# Reshaping a nanobody against a Streptomyces pentapeptide repeat protein

The target is a pentapeptide repeat-containing protein from Streptomyces, possibly one domain of it.

Target sequence: MSTSPAPARRPHWPHCRRGADPTTDPVGCCGIHVPGYTTCLAHLDDRGRNTYLASLTPGADIDHRGTPFTQNLLQSLLRSLRDPTTGKPHLGKAWFSRATFTGPAHFDGARFAGGALFHEATFTHDARFDSVTFSDHAEFGGGDLHGRRHVQRGDVREGRRVPRGEVRQ

Starting nanobody (both chains are numbered sequentially, with no antibody scheme): QVQLQESGGGLVQAGGSLRLSCAVSGITFSRAIMYWYRQAPGKQRELVAIIYIAGMTEYADSAKGRFTISRDNTKNTVYLQMDNLKPEDTAVYYCNAERRKVHYWGQGTQVTVSS

Modelled complex:
């Protein structure tokens, strides 16, 4: 049996391609298309982004694989998923695989009612998961959940820092 | 040592079905992310499907609606059910396990779909 590097990092989903250049970056932005659009959430124009965000309700499943999140974009997404009775974000299944978070990523108090995938997500600044509830499994990094923890339901302690490029190994 | 053993490949006519299996030993299977890849002659290896430890799945566009990845942690086995097979599905299919950022590959099993 052999071990080898993972295959090329081209996304296997329809992706935004913003900034693609045949010579320097043939893939471009890896963010998955928002349904009904040919760009990811980060690269929608304001009208499209506001339309998508307004369509969300607490408990919705979301899929933003490969999407580059600024702090403000993440905050806007989580606000659109706010449960008015608790004031906190409420998500169903959440796909954030290979998403990049280019500013502080604050998920404090969020409830993930379904599986939460952060596999191969990149956090360039602090990621905070204080008082987060995972009602199903949460997966971070390529191998962290395989050897270190399996979270079905519980809190992620305040102030836990995530090194650049990886959420807990 | 880690071993991945694929089985279930073969020759099948278009429109037919096959179920691939991959038995895994030498790692904690229930904590591994499992993948199926395929490689047709003259082409680069491509992802077919992923199943995470939580049971969430992802599929390449070419596989959606026709292929189903599943796992049985009591048997340390991942499966790929392939329905409505087409000649373009002809390839060597590889099982891959990811544990702690290390990827382990099986030797592959040939699937040939005749027209």
């Amino acid at each position: 049996m052999s071990t080898s590097p993972a295959p090329a990092r081209r996304p296997h989903w329809p992706h935004c391609r913003r900034g693609a250049d045949p010579t320097t970056d043939p893939v471009g932005c890896c963010g998955i298309h928002v349904p009904g659009y040919t760009t990811c959430l980060a690269h929608l124009d304001d009208r499209g982004r506001n339309t998508y965000l307004a369509s969300l309700t607490p408990g919705a499943d979301i899929d933003h694989r490969g999407t580059p999140f600024t702090q403000n974009l993440l905050q806007s997404l989580l606000r659109s998923l706010r449960d008015p009775t608790t004031g906190k974000p409420h998500l169903g299944k959440a796909w954030f695989s290979r998403a990049t978070f280019t500013g502080p990523a604050h998920f404090d108090g969020a409830r993930f009612a379904g599986g939460a995938l952060f596999h191969e997500a990149t956090f360039t600044h602090d990621a905070r998961f204080d008082s987060v509830t995972f009602s199903d499994h949460a997966e971070f990094g390529g191998g962290d959940l395989h050897g270190r923890r399996h979270v079905q339901r519980g809190d992620v302690r305040e102030g836990r820092r995530v090194p650049r490029g990886e959420v807990r190994q | 040592q880690v071993q991945l053993q694929e089985s279930g490949g073969g020759l099948v006519q278009a429109g037919g079905s096959l179920r691939l299996s991959c038995a895994v030993s030498g790692i904690t299977f229930s904590r591994a992310i499992m993948y199926w890849y395929r490689q047709a002659p003259g082409k680069q290896r491509e992802l077919v499907a992923i199943i995470y430890i939580a049971g969430m799945t992802e599929y390449a566009d070419s596989a959606k609606g026709r292929f189903t990845i599943s796992r049985d942690n009591t048997k340390n086995t991942v499966y790929l059910q392939m329905d409505n097979l087409k000649p373009e599905d002809t390839a060597v299919y590889y099982c891959n396990a990811e544990r702690r950022k290390v990827h382990y590959w099986g030797q592959g099993t040939q699937v040939t779909v005749s027209s």

All structures and outcomes here come from computation, not experiment.

## A54R, E58D and Y104K

Suppose A54R, E58D and Y104K enter the binder. What happens? Predicted binding improves greatly, making this candidate the current lead.

The pose shifts. R54 keeps alanine's contact with target H137 and adds a backbone hydrogen bond to E139, despite sitting near the like-charged R160. The shorter D58 preserves the hydrogen bond to target H12 and salt bridge with R65, while K104 has no steady contact. No single replacement can claim the gain.

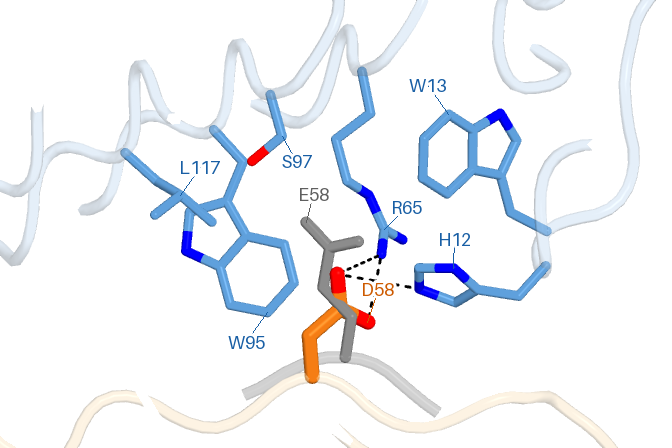
E58D beside target H12, R65 and W95, with the old side chain gray, the new one orange and target residues blue. Only one of the repeated predictions is pictured each time, with dashes for its possible hydrogen bonds; the description keeps to bonds found in a majority of the models.

## Y52L, R54L and D58E

Are Y52L, R54L and D58E a gain, a loss or a wash? A large predicted loss.

No reliable pose emerges. Glutamate already fitted position 58 in the starting design, so suspicion falls on the CDR2 leucines. One removes the ring lying against target L117, H119 and E139, and the other replaces the arginine against H137.

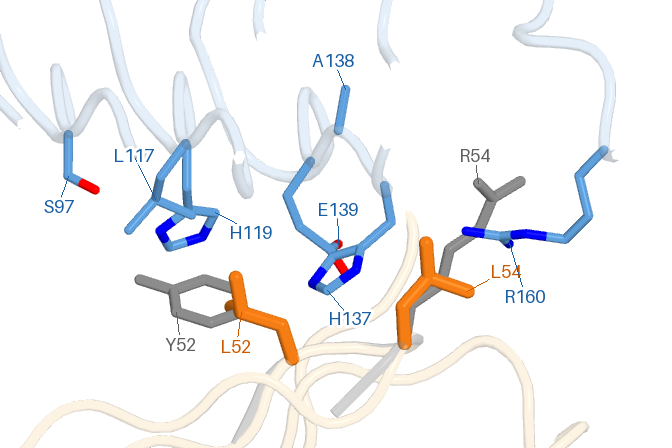
R54L and Y52L overlaid on the earlier pose, near target L117, H119, H137 and E139.

## Y35D, Y52F and I53L

If only improvements count, does a candidate with Y35D, Y52F and I53L qualify? It doesn't; predicted binding goes down.

In a shifted pose, F52 keeps tyrosine's packing partners and L53 reaches target H137. However, D35 loses the hydrogen bond to target H119, and binder D58 comes away from W95. Keeping a ring at 52 is not enough in this combination.

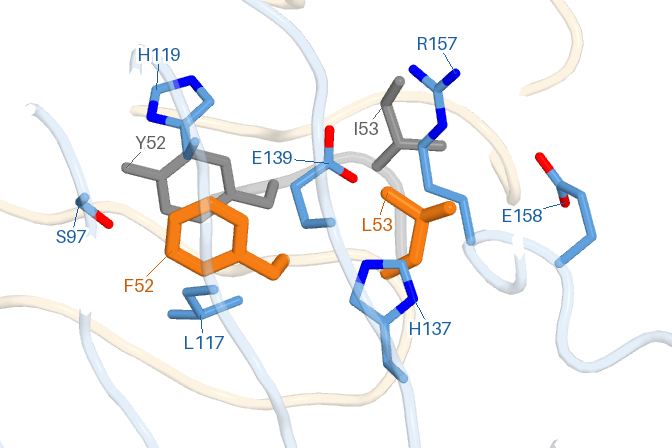
Y52F and I53L near target L117, H119, H137 and E139.

## R54S, M56F and K101R

Do R54S, M56F and K101R tighten the binder's grip? No, it is predicted to loosen.

S54 adds a hydrogen bond to target E139, and F56 spreads across K93, W95, L117 and H137. In CDR3, though, R101 gives up lysine's packing against target G142 and hydrogen bond to the G143 backbone. That loss may outweigh the new contacts.

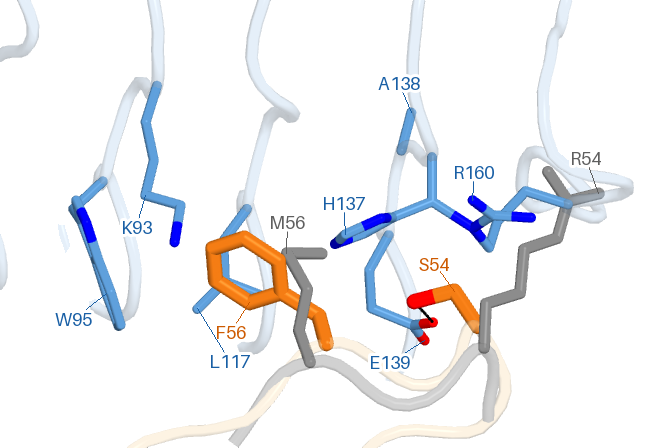
M56F and R54S near target K93, W95, H137 and E139.

## I50L and K101H

What would I50L and K101H do? They would probably weaken binding.

Position 50 only grazes target H12 with either side chain. The pose shifts and binder Y52 gains a hydrogen bond to target S97, but H101 loses the bond to G143. Histidine may be too short and rigid to reach that backbone.

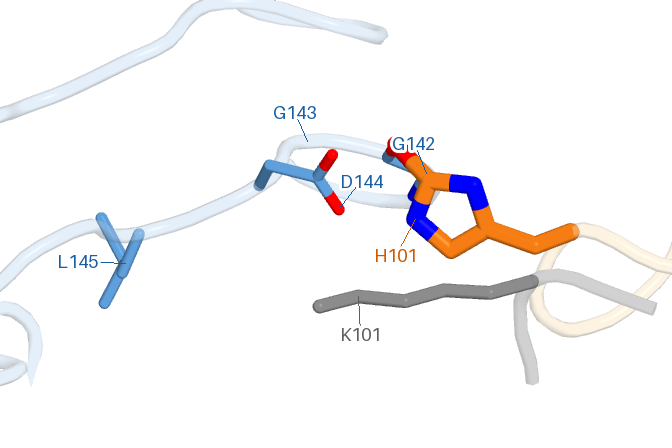
K101H beside target G142, G143 and D144.

## Y35K, Y59H and K101Q

Gain, loss or wash for Y35K, Y59H and K101Q? A predicted gain, and this becomes the current lead.

Flexible, polar Q101 keeps lysine's contacts with target G142 and G143 and adds a hydrogen bond to Q169. H59 remains peripheral, while a shift in pose brings binder A60 against target H12. K35 gives up tyrosine's hydrogen bond to H119, so that bond appears dispensable.

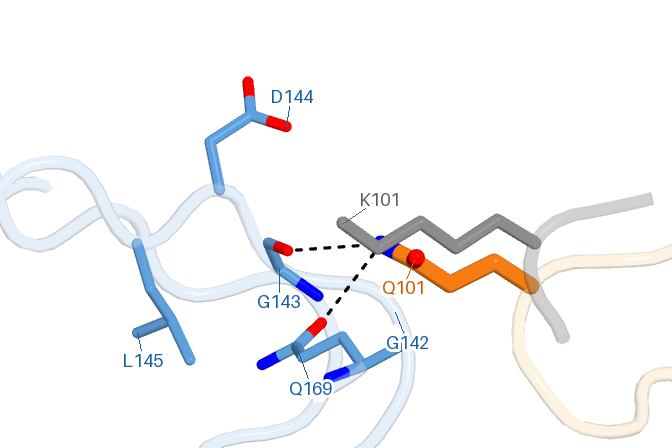
K101Q beside target G142, G143 and Q169.

## I33V, Y52L and Q101P

Does the combination of I33V, Y52L and Q101P make the cut? No, predicted binding falls.

The binder adopts a different pose. V33 and L52 both leave target H119 and E139 for the area around H137, and tyrosine's hydrogen bond to H119, present in the current lead, disappears. Proline cannot donate a hydrogen bond, and P101 has no stable contact.

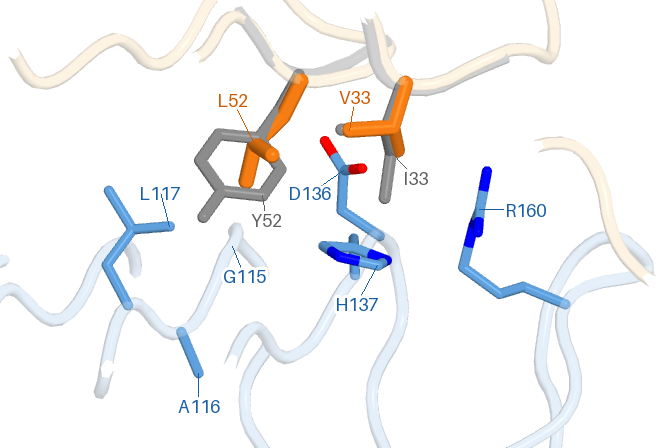
Y52L and I33V near target L117, D136 and H137, with the old binder overlaid on the new pose.

## I50Y and M56Y

Does a candidate with I50Y and M56Y bind more tightly? No, it is predicted to bind far less tightly.

Its placement is uncertain. In the current lead, flexible M56 rests on target G115, L117 and H137, and I50 brushes H12. Two bulky rings might crowd this face of CDR2.

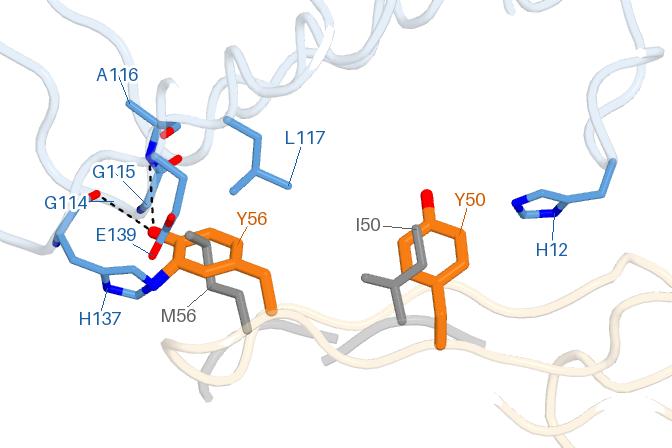
M56Y and I50Y near target H12, G115, L117 and H137.

## Y52I and R54I

Suppose the binder takes Y52I and R54I. How does it fare? Predicted binding drops sharply.

There is no dependable pose to inspect. Isoleucine can supply neither Y52's flat ring nor its hydrogen bond to target H119, and it lacks the reach of R54 beside H137. Either change could contribute.

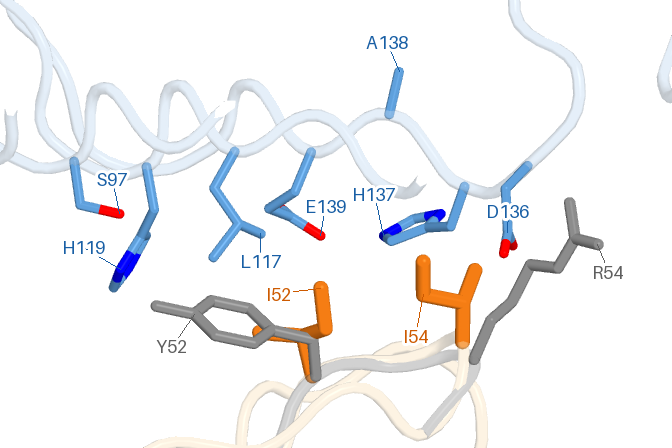
Y52I and R54I overlaid on the earlier pose, near target L117, H119 and H137.

## I50A, I53T and R54N

Where do I50A, I53T and R54N land: gain, loss or wash? A heavy predicted loss.

The modelled complex is unreliable. Binder I53 and R54 both lie against target H137 in the current lead, so smaller polar replacements may leave too little packing there. A50 also removes bulk near target H12.

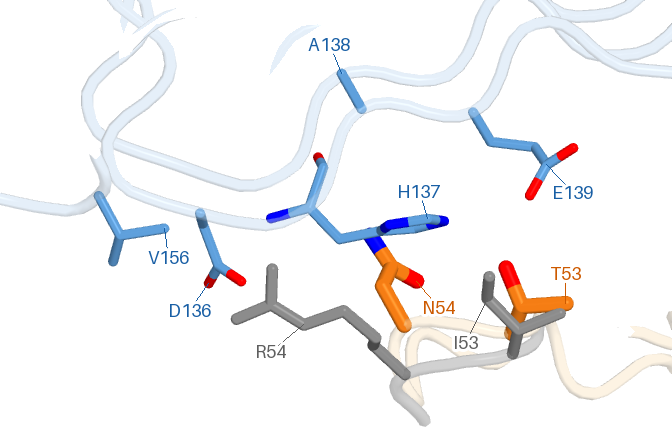
R54N and I53T overlaid on the earlier pose, near target H137 and E139.

## H59N and Q101K

Do H59N and Q101K qualify as an improvement? They do; predicted binding rises, and this candidate is now the current lead.

Lysine returns to 101, keeping the contacts with target G142 and G143 and trading the Q169 hydrogen bond for a salt bridge with D144. N59, like histidine, only skims H12. Charge pairing is a plausible explanation, although lysine lacked this bridge in earlier designs, so its surroundings probably matter.

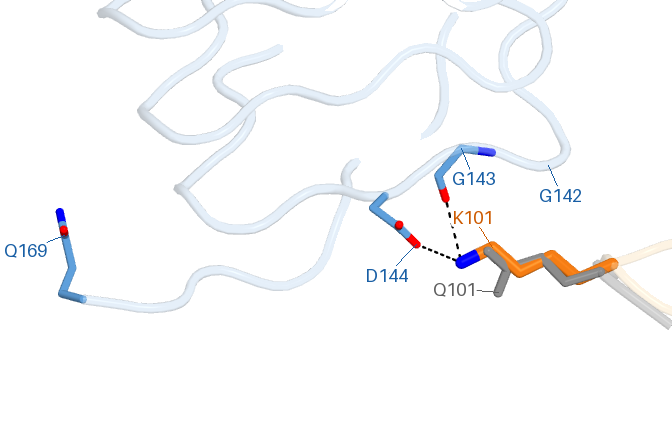
Q101K beside target G142, G143, D144 and Q169.

## I33Y, I53V and R100G

Is binding tighter with I33Y, I53V and R100G? No, it is predicted to be about the same.

In CDR1, Y33 keeps isoleucine's packing and adds hydrogen bonds to target E139 and the G141 backbone. Meanwhile, V53 loses H137, and binder K101 stops packing against G142, which G100 only brushes. Gains and losses may cancel.

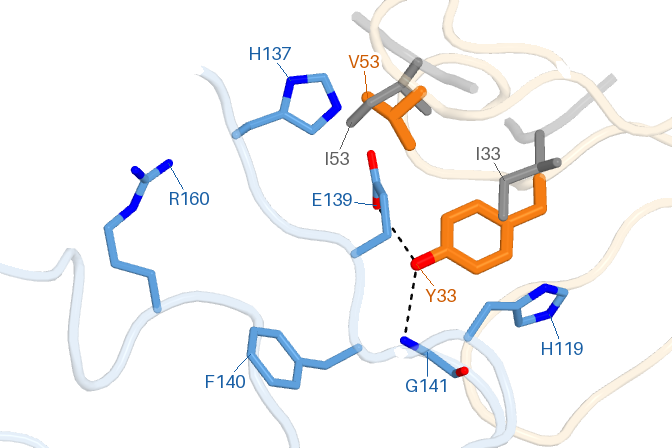
I33Y and I53V near target H119, H137, E139 and G141.

## A32S, I33Y and I53V

What happens with A32S, I33Y and I53V? Binding is expected to weaken greatly.

Y33 makes the same new hydrogen bonds, V53 again loses target H137, and position 32 stays out of steady contact. The pose shifts, bringing binder R45 against target P5. These contacts do not explain so large a drop.

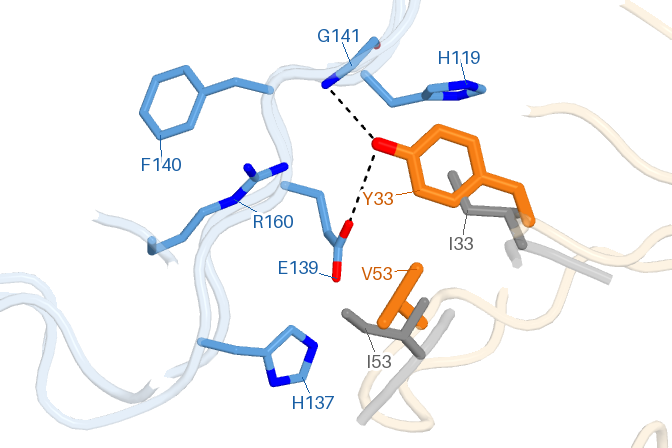
I33Y and I53V beside target H119, H137, E139 and G141.

## A32S, I33Y and R100G

Gain, loss or wash for A32S, I33Y and R100G? A predicted wash.

Y33 again bonds to target E139 and G141, but binder I53 comes off H137 and K101 no longer packs against G142. Both neutral candidates with Y33 carry G100. Glycine's flexibility may help accommodate the ring, or S32 and V53 may simply combine badly.

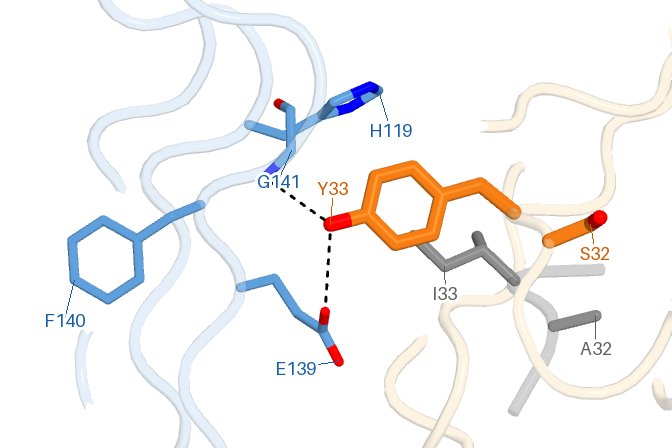
I33Y and A32S near target H119, E139 and G141.

## I53T, T57S and D58L

Does a candidate with I53T, T57S and D58L earn a place? No, predicted binding falls steeply.

No trustworthy pose is found. Leucine cannot reproduce D58's salt bridge with target R65 or its hydrogen bond to H12, making it a likely contributor. T53 also changes a contact with H137, whereas T57 only grazed W95.

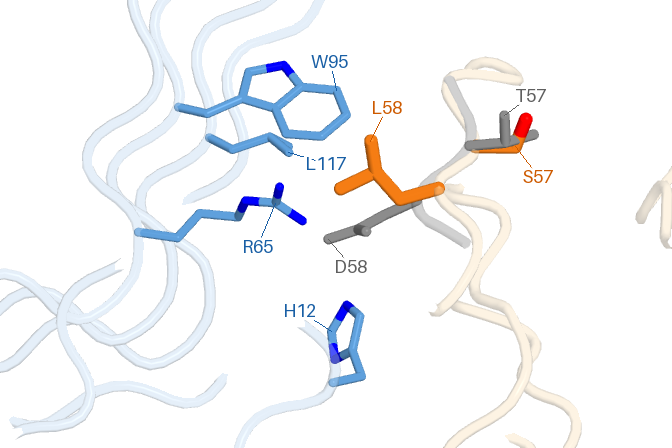
D58L and T57S overlaid on the earlier pose, near target H12, R65 and W95.

## I50E and K101R

Do I50E and K101R give a tighter complex? No, the prediction is much weaker binding.

The binder cannot be placed with confidence. E50 introduces charge at a hydrophobic position near target H12. R101 keeps the positive charge, but its broader tip may fit poorly along target G142 to D144, as in the earlier arginine candidate.

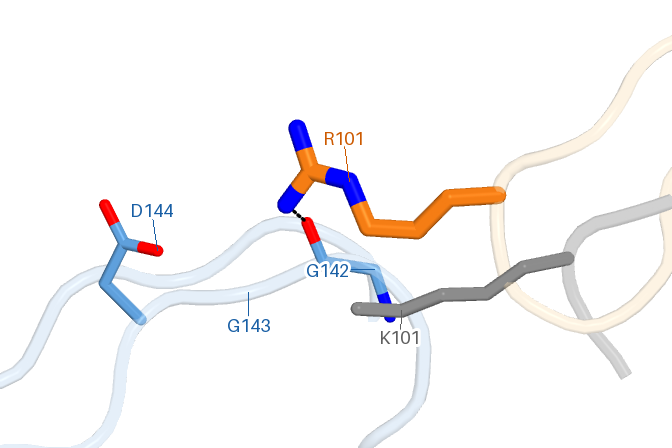
K101R near target G142, G143 and D144.

## R54F, T57I and D58V

Suppose R54F, T57I and D58V go in. What follows? A large fall in predicted binding.

With the pose uncertain, only the old contacts offer clues. All three replacements are hydrophobic, and valine removes the carboxylate that pairs with target R65 and H12. The ring at 54, beside H137, could also contribute.

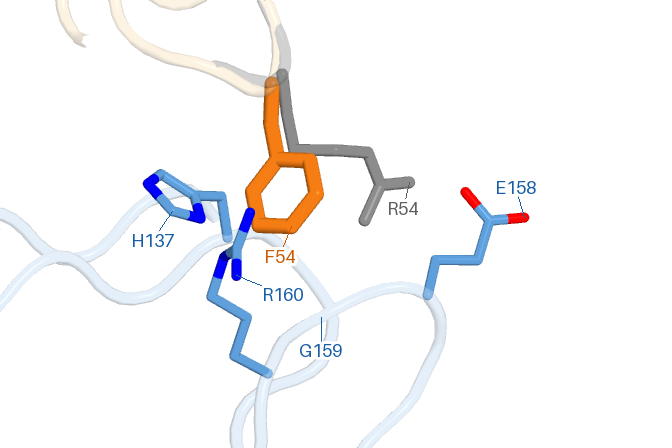
R54F overlaid on the earlier pose, near target H137 and R160.

## R31Q, R54W and D58S

Are R31Q, R54W and D58S a gain, a loss or a wash? A substantial predicted loss.

Again, no credible pose appears. Binder R31 had no steady contact to lose. Serine is polar but cannot form the salt bridge with target R65, and tryptophan may be too bulky beside H137.

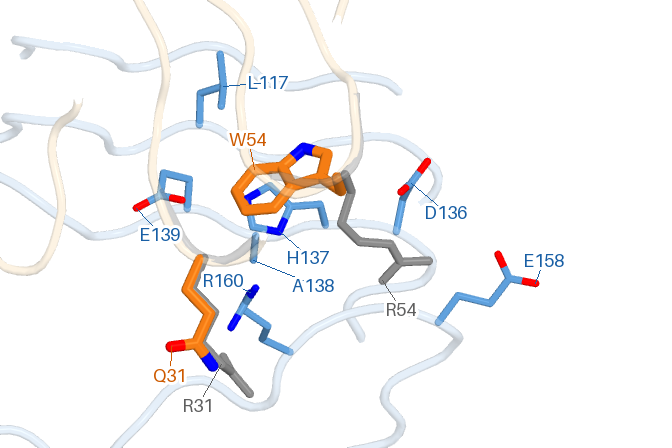
R54W and R31Q overlaid on the earlier pose, near target H137, E139 and R160.

## The resulting nanobody

The best design overall comes from the H59N and Q101K candidate. Relative to the start, it carries Y35K, A54R, E58D, Y59N and Y104K. It has a confidently modelled interface and far better predicted binding.

Final sequence: QVQLQESGGGLVQAGGSLRLSCAVSGITFSRAIMKWYRQAPGKQRELVAIIYIRGMTDNADSAKGRFTISRDNTKNTVYLQMDNLKPEDTAVYYCNAERRKVHKWGQGTQVTVSS

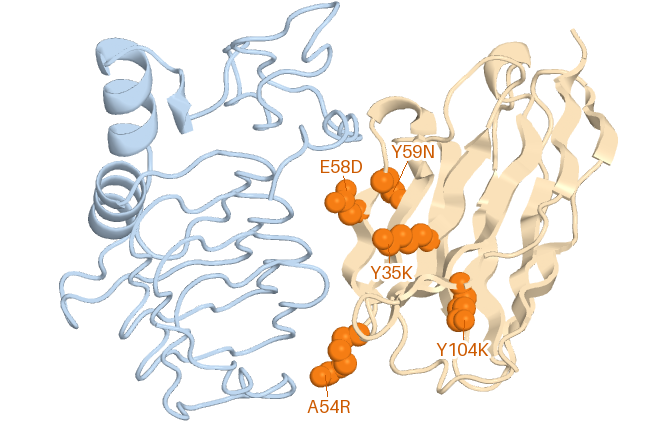
The final complex, with the target pale blue, the binder pale orange and side chains that differ from the start as orange spheres.

## What this target wants

Because replacements came in groups, preferences at individual positions are inferences. The predictions favor an interface centered on CDR2. Binder Y52 lays its ring against target L117, H119 and E139 and hydrogen bonds to H119. Flexible M56 covers W95, G115, L117 and H137, while I53 and R54 supply further packing on H137.

They also favor an acid at binder 58, with aspartate in the best design, to pair with target R65 and H12. Position 101 suits a slender, flexible hydrogen bond donor for the G143 backbone: glutamine serves, and lysine can also pair with D144. In support, binder I33 and E98 meet target H119, and framework residues L47, A60 and D61 hold H12.

The predictions argue against aliphatic residues at binder 52, uncharged ones at 58, rings at 56, and arginine, histidine or proline at 101. Every candidate that replaces I50 or R54 also fares worse, even though I50 hardly meets the target. Extra hydrogen bonds, such as those from Y33, bring no predicted gain in candidates that give up packing elsewhere.